Nanobody variants against an XRE family transcriptional regulator

The target was an XRE family transcriptional regulator from Comamonadaceae.

Target sequence, possibly one domain of the protein: MESTPTTATKKVAADRHPLAVAFGEYLKTIRKDSDKSQAELAFDASMDRTYVSLLERGLSAPTLLVLDSLAKALGMTMTELMAGFEAQLPKNLRRTSVKRRINEASLAKTGADRPQGNRRSPLR

Starting nanobody, numbered sequentially along the chain: QLQLVESGGGLVQAGGSMRLSCAASRNFYNFQVGWHRQAPGKQRELVAKISRDKTSYADSVKGRFTISRDNTKNTVYLQMNSLKVEDTAVYYCAAVDHSTDASYWGQGTQVTVSS

The two are predicted to dock like this:
Amino acid sequence: MESTPTTATKKVAADRHPLAVAFGEYLKTIRKDSDKSQAELAFDASMDRTYVSLLERGLSAPTLLVLDSLAKALGMTMTELMAGFEAQLPKNLRRTSVKRRINEASLAKTGADRPQGNRRSPLR
Amino acid sequence: QLQLVESGGGLVQAGGSMRLSCAASRNFYNFQVGWHRQAPGKQRELVAKISRDKTSYADSVKGRFTISRDNTKNTVYLQMNSLKVEDTAVYYCAAVDHSTDASYWGQGTQVTVSS
Repeated sequence: MESTPTTATKKVAADRHPLAVAFGEYLKTIRKDSDKSQAELAFDASMDRTYVSLLERGLSAPTLLVLDSLAKALGMTMTELMAGFEAQLPKNLRRTSVKRRINEASLAKTGADRPQGNRRSPLR
Repeated sequence: QLQLVESGGGLVQAGGSMRLSCAASRNFYNFQVGWHRQAPGKQRELVAKISRDKTSYADSVKGRFTISRDNTKNTVYLQMNSLKVEDTAVYYCAAVDHSTDASYWGQGTQVTVSS
């Protein structure tokens, strides 16, 4: 085989951070739930489709500005975006699972509340 | 394989109007099409888009800019009224083919609004 696998391919596989992978999977899920293709999300966020692909594959971690652009494109606040990410975070992520796994039953009981008469409207 | 060519940019006084055109090299009925802009030193931002019969606009241009499409000419327009100095930017036409998910970008046209 003459097509030497490029060092870029091997290096990319070796450098994925678990949080970037988890965010990428989350982003893919909410993008599909919004009925948007990768190119449509990229268009709405004014970024390259290739970059959306890198994010979804966990090959790049988003900056704060990228998160803001993605949230706007998906019709949500950054708070909503990140809360959804944390709710879907795989329990096997060592850095978050040890410190953030206080009690899933307690968390589920708290999360079962509905903000009944209080619809916190975004301000401005 | 889709080429997008912007035209209509140039110099205009604040408060004036200008119309940009984005001509496509072939039929793009099923494409999402729109305009992005990038001012010097700023991030590129979506200004307006049209997908089928739906339009949307950035908050900063609502009420002043109008996007429209003429399918007989394979052309999308951006009518810009009440122009402000902060509208100065390079304006890029972009399109997404929903069937293939391919993206296309024009080369950009400069819009300069002088006070």

All structures and binding outcomes here were computed predictions, not measurements.

Trial 1. V33S, in CDR1, left predicted affinity essentially unchanged. Valine only grazed target F43, and serine did the same, so this side chain probably contributed little to the interface. The starting nanobody remained the template, the design on which the next swap was made.

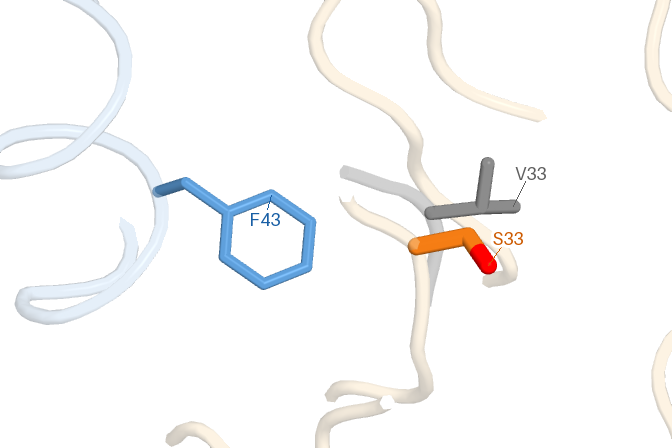
V33S beside target F43, with the old side chain in gray, the new one in orange and the target in blue. Here and below, any dashes link polar atoms that lie close in one sampled model; the discussion ignores those that don't recur across predictions.

Trial 2. V96F, in CDR3, was predicted to stabilize the complex. Valine had rested against target A39 and F43, and phenylalanine reached E40 as well, suggesting that a larger hydrophobic group covered this helical surface better. Elsewhere, binder Q32 and R44 gained hydrogen bonds to target E40 and S46, respectively, while binder Q32, H36 and L46 lost their packing against target F43. The variant became the template.

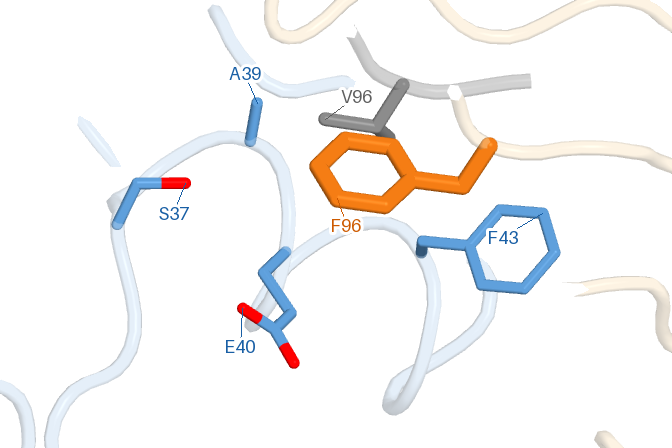
V96F with target S37, A39, E40 and F43.

Trial 3. With A94Y, in CDR3, predicted affinity was far lower. Alanine had sat directly against target F43, whereas the tyrosine variant could not be placed reliably on the target. There was probably room for a methyl group here but not for a ring, and A94 stayed.

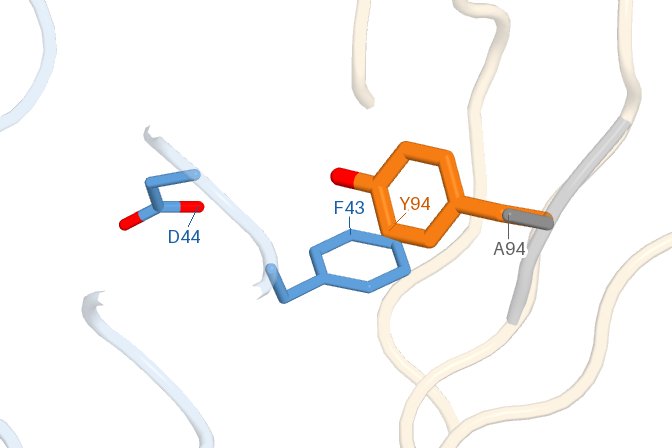
A94Y laid onto the template's pose, with target F43 and D44.

Trial 4. F96R was predicted to destabilize the complex severely. Phenylalanine had covered target A39, E40 and F43, and no dependable binding geometry emerged with arginine. Despite the nearby acid, a charged side chain seemed a poor match for the nonpolar surface of target A39 and F43. The template kept F96.

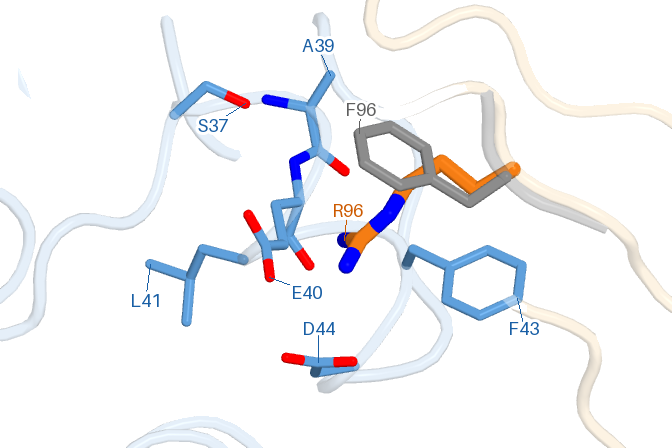
F96R overlaid on the template's pose, near target A39, E40, F43 and D44.

Trial 5. A95G, in CDR3, was expected to reduce affinity and was dropped. Both residues made only marginal contact with target F43, so the contacts did not explain the loss. Glycine may have loosened the backbone between binder A94 and F96.

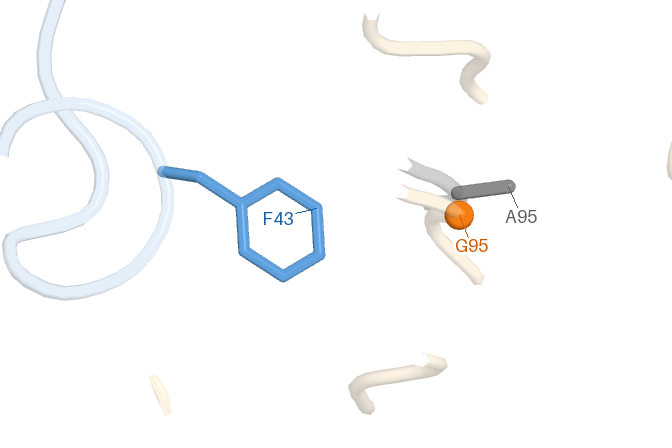
A95G beside target F43.

Trial 6. Predicted affinity fell sharply with G34T+S103R. Binder G34 in CDR1 and S103 in CDR3 had each just brushed target F43, and the variant had no trustworthy placement. Either larger side chain could have crowded that region, but their effects could not be separated. Neither swap was kept.

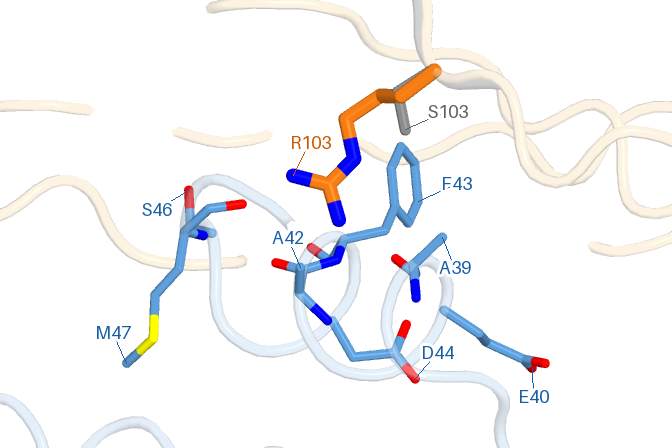
S103R laid onto the template's pose, with target residues including A39, A42 and F43.

Trial 7. F96N was expected to reduce affinity greatly, and the template stood. In place of the ring's packing against target A39, E40 and F43, there was no convincing bound arrangement. A small polar amide had fared like arginine, pointing to a need for hydrophobic surface at this position.

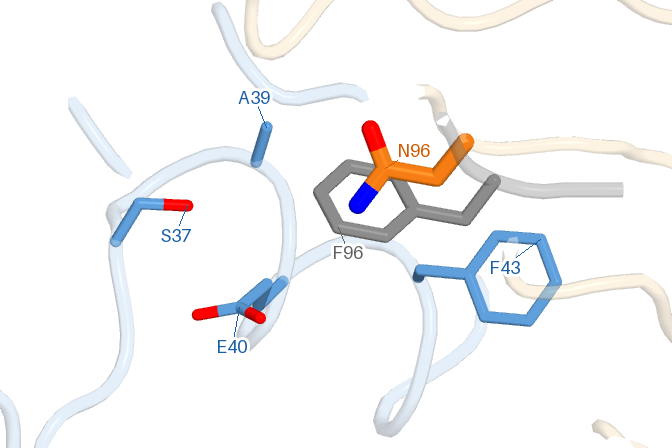
F96N with target S37, A39, E40 and F43.

Trial 8. Predicted affinity was higher with H98R, in CDR3. Histidine had made a hydrogen bond to target E40. Arginine lay against that residue, formed salt bridges with target D35 and E40, and hydrogen-bonded to the D35 backbone. A long, positive side chain suited these acidic neighbours, although the gain could have come from removing histidine as much as from adding arginine. R98 entered the template.

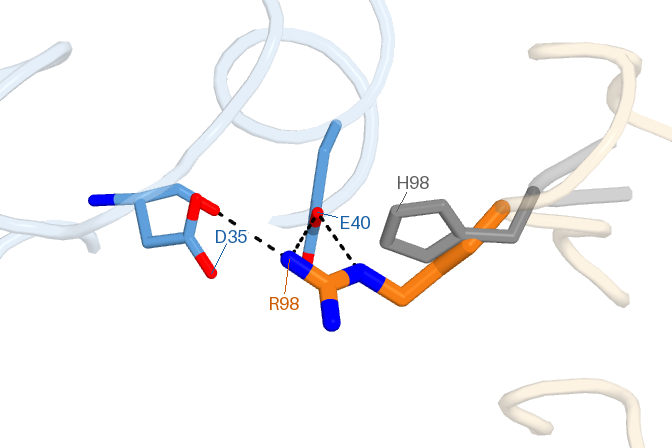
H98R with target D35 and E40.

Trial 9. F96L made no appreciable difference to predicted affinity. Leucine packed against target A39, E40 and F43 just as phenylalanine had, implying that hydrophobic bulk mattered more than aromaticity. Binder K49 gained a salt bridge to target E40 and contact with F43, while binder R98 lost its links to target D35. F96 was retained.

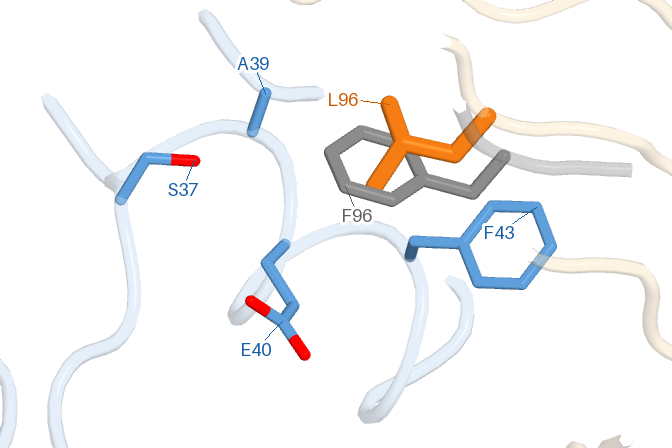
F96L with target S37, A39, E40 and F43.

Trial 10. D101E, in CDR3, was predicted to be about neutral. Both acids hydrogen-bonded to target S37 and lay against A39, and the longer glutamate added a salt bridge to target R49. The cost of desolvating and ordering that pair may have offset its benefit. The template kept D101.

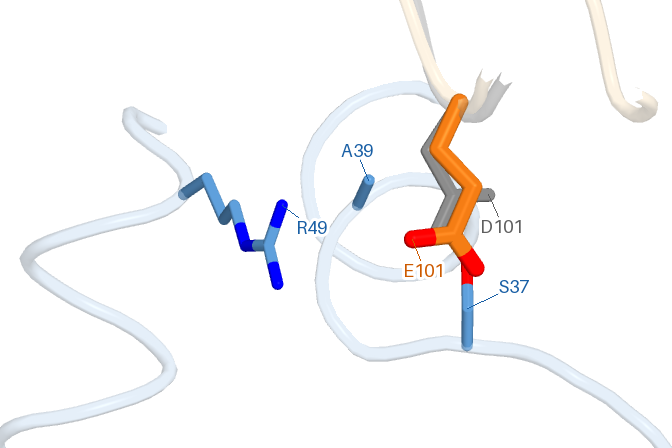
D101E with target S37, A39 and R49.

Trial 11. K49D, in CDR2, was predicted to destabilize the complex strongly and was discarded. Lysine had formed a salt bridge with target D44 while sitting near the like charge of target K36. The aspartate variant gave no reliable model of the complex. Facing target D44 with another acid probably cost more than relieving the repulsion could repay.

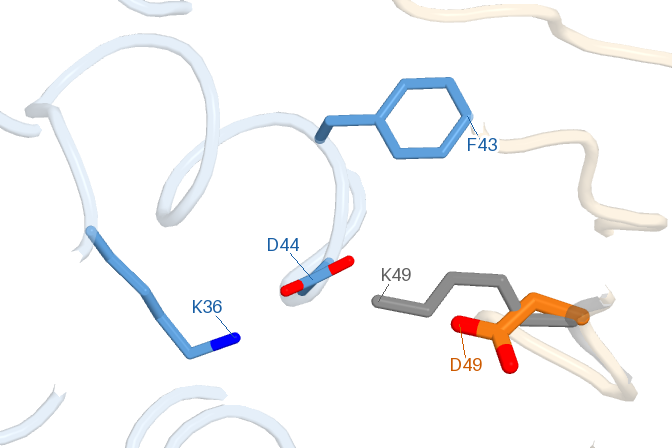
K49D overlaid on the template's pose, with target K36, F43 and D44.

Trial 12. Predicted affinity held roughly level with S103N. Where serine had skimmed target F43, asparagine packed against A39 and F43 and hydrogen-bonded to the A39 backbone. Binder R44 gained a hydrogen bond to the target S46 backbone, and binder K49 met target F43. However, binder R98 and D101 lost their packing against target E40 and A39, respectively, perhaps cancelling the gains. The swap was not carried forward.

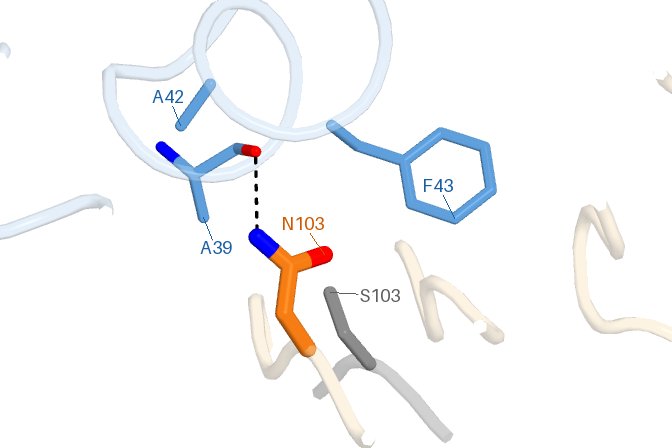
S103N with target A39, A42 and F43.

Trial 13. A94I+D101H gave much lower predicted affinity, leaving the template as it was. Isoleucine preserved alanine's contact with target F43, which binder K49 now also touched. Histidine rested against target S37 and A39 but lacked aspartate's hydrogen bond to S37. That missing bond, crowding by the branched isoleucine, or both could have been responsible.

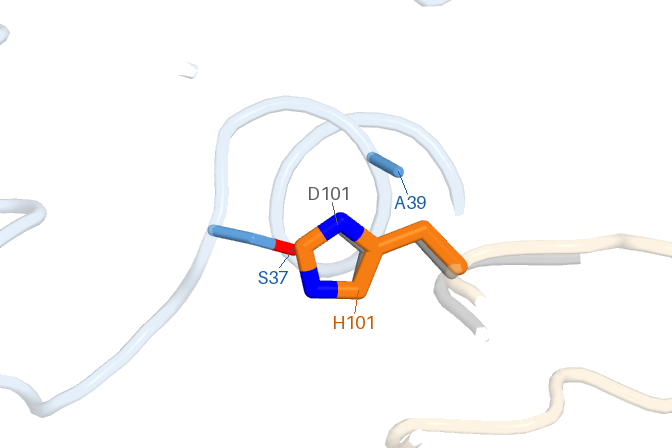
D101H with target S37 and A39.

Trial 14. R98G was expected to leave affinity about the same. Glycine made no lasting contact with the target, giving up all of arginine's interactions with D35 and E40, so the contacts did not account for the result. Those salt bridges apparently added little net stability, and the gain in trial 8 may have owed more to losing histidine. R98 stayed in the template.

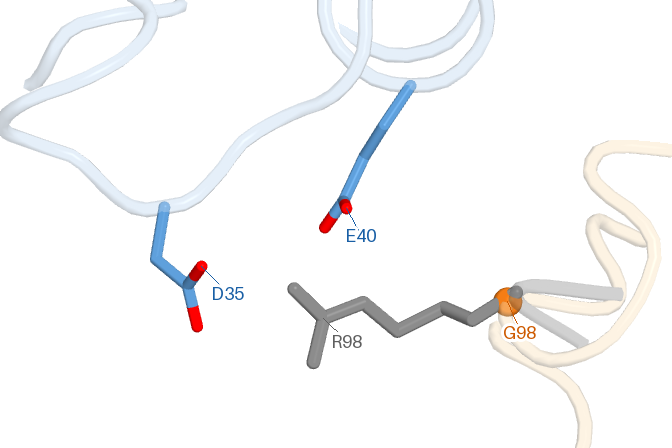
R98G with target D35 and E40.

Trial 15. Q32I+S51Y was expected to enhance affinity. In CDR1, glutamine's hydrogen bond to target E40 gave way to isoleucine packing against E40 and F43. In CDR2, neither serine nor tyrosine at position 51 touched the target consistently. Added nonpolar cover around target F43 was a plausible cause, but neither swap was tested alone. Both joined the template.

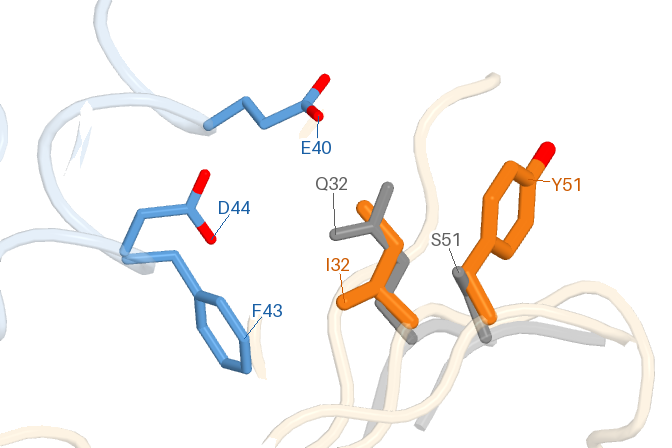
Q32I+S51Y with target E40, F43 and D44.

Trial 16. For I32L+G34L, the prediction was a heavily destabilized complex. Binder I32 had lain against target E40 and F43, with binder G34 at the fringe of F43, and the variant's position on the target was uncertain. Leucine may not have fitted where glycine had been, though the altered branching at position 32 could also have mattered. The pair was set aside.

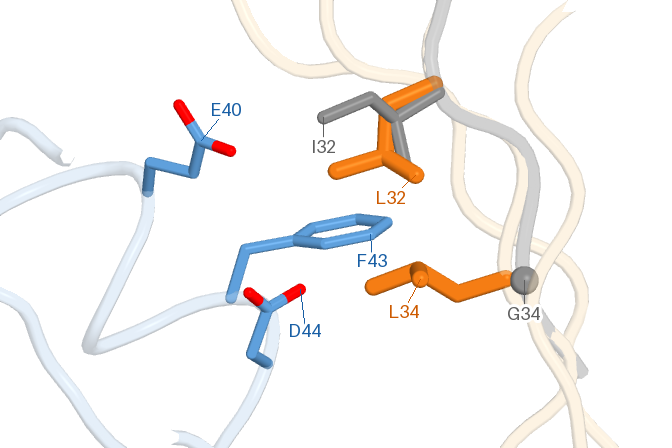
I32L+G34L laid onto the template's pose, with target E40, F43 and D44.

Trial 17. G34Y+D101F lowered predicted affinity by a wide margin and was not adopted. In the template, binder G34 grazed target F43, while binder D101 hydrogen-bonded to target S37 and touched A39. The variant could not be positioned with any certainty. A ring at position 34 may have clashed, and phenylalanine at 101 had no polar group for the hydrogen bond, so either swap could have contributed.

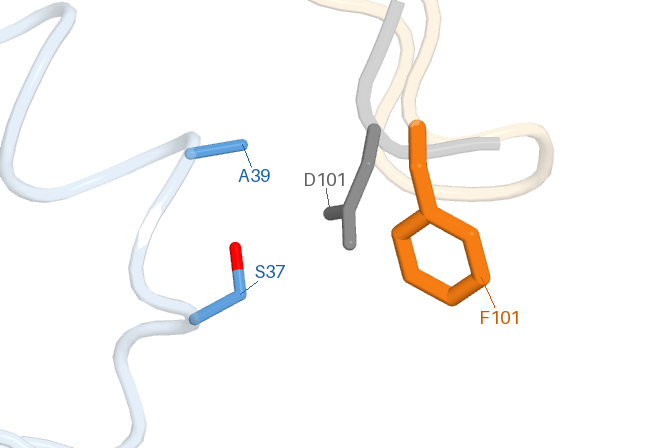
D101F overlaid on the template's pose, with target S37 and A39.

The best design overall was the template from trial 15, carrying Q32I+S51Y+V96F+H98R. Its predicted affinity was far higher than that of the starting nanobody, and its interface was modelled with confidence.

Final sequence: QLQLVESGGGLVQAGGSMRLSCAASRNFYNFIVGWHRQAPGKQRELVAKIYRDKTSYADSVKGRFTISRDNTKNTVYLQMNSLKVEDTAVYYCAAFDRSTDASYWGQGTQVTVSS

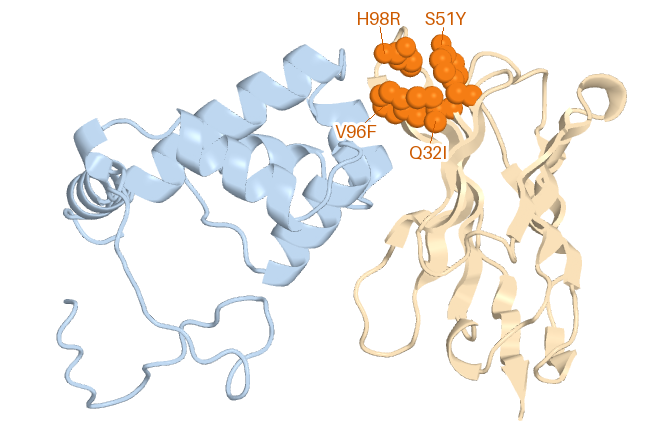
The whole final complex, with the target in pale blue, the binder in pale orange and the side chains that differ from the start as orange spheres.

Against this target, the predictions favored a close hydrophobic fit around the helix bearing A39, E40 and F43. Binder position 96 called for a sizeable nonpolar side chain, with phenylalanine ahead of valine and leucine about equal to phenylalanine. Isoleucine at binder position 32 extended that patch, although its benefit was seen only together with Y51. Small residues were preferred nearby: alanine at binder positions 94 and 95, and probably glycine at 34, which was only ever replaced alongside a second swap.

Around this core, the favored designs paired binder K49 with target D44 and offered target S37 an acidic hydrogen-bond acceptor, aspartate or glutamate, at binder position 101. Position 98 accepted arginine or glycine, and extra polar contacts from 101 or 103 brought no predicted gain. The binder framework also took part, with H36 and R44 at target S46, L46 at target D44, and Q43 at target L65 and S69, but these positions were never varied. The predictions argued against arginine or asparagine at binder position 96, an acid at 49, glycine at 95 and bulk at 94. Less certainly, because the swaps came in pairs, they also disfavored larger residues at 34, rings at 101 and arginine at 103.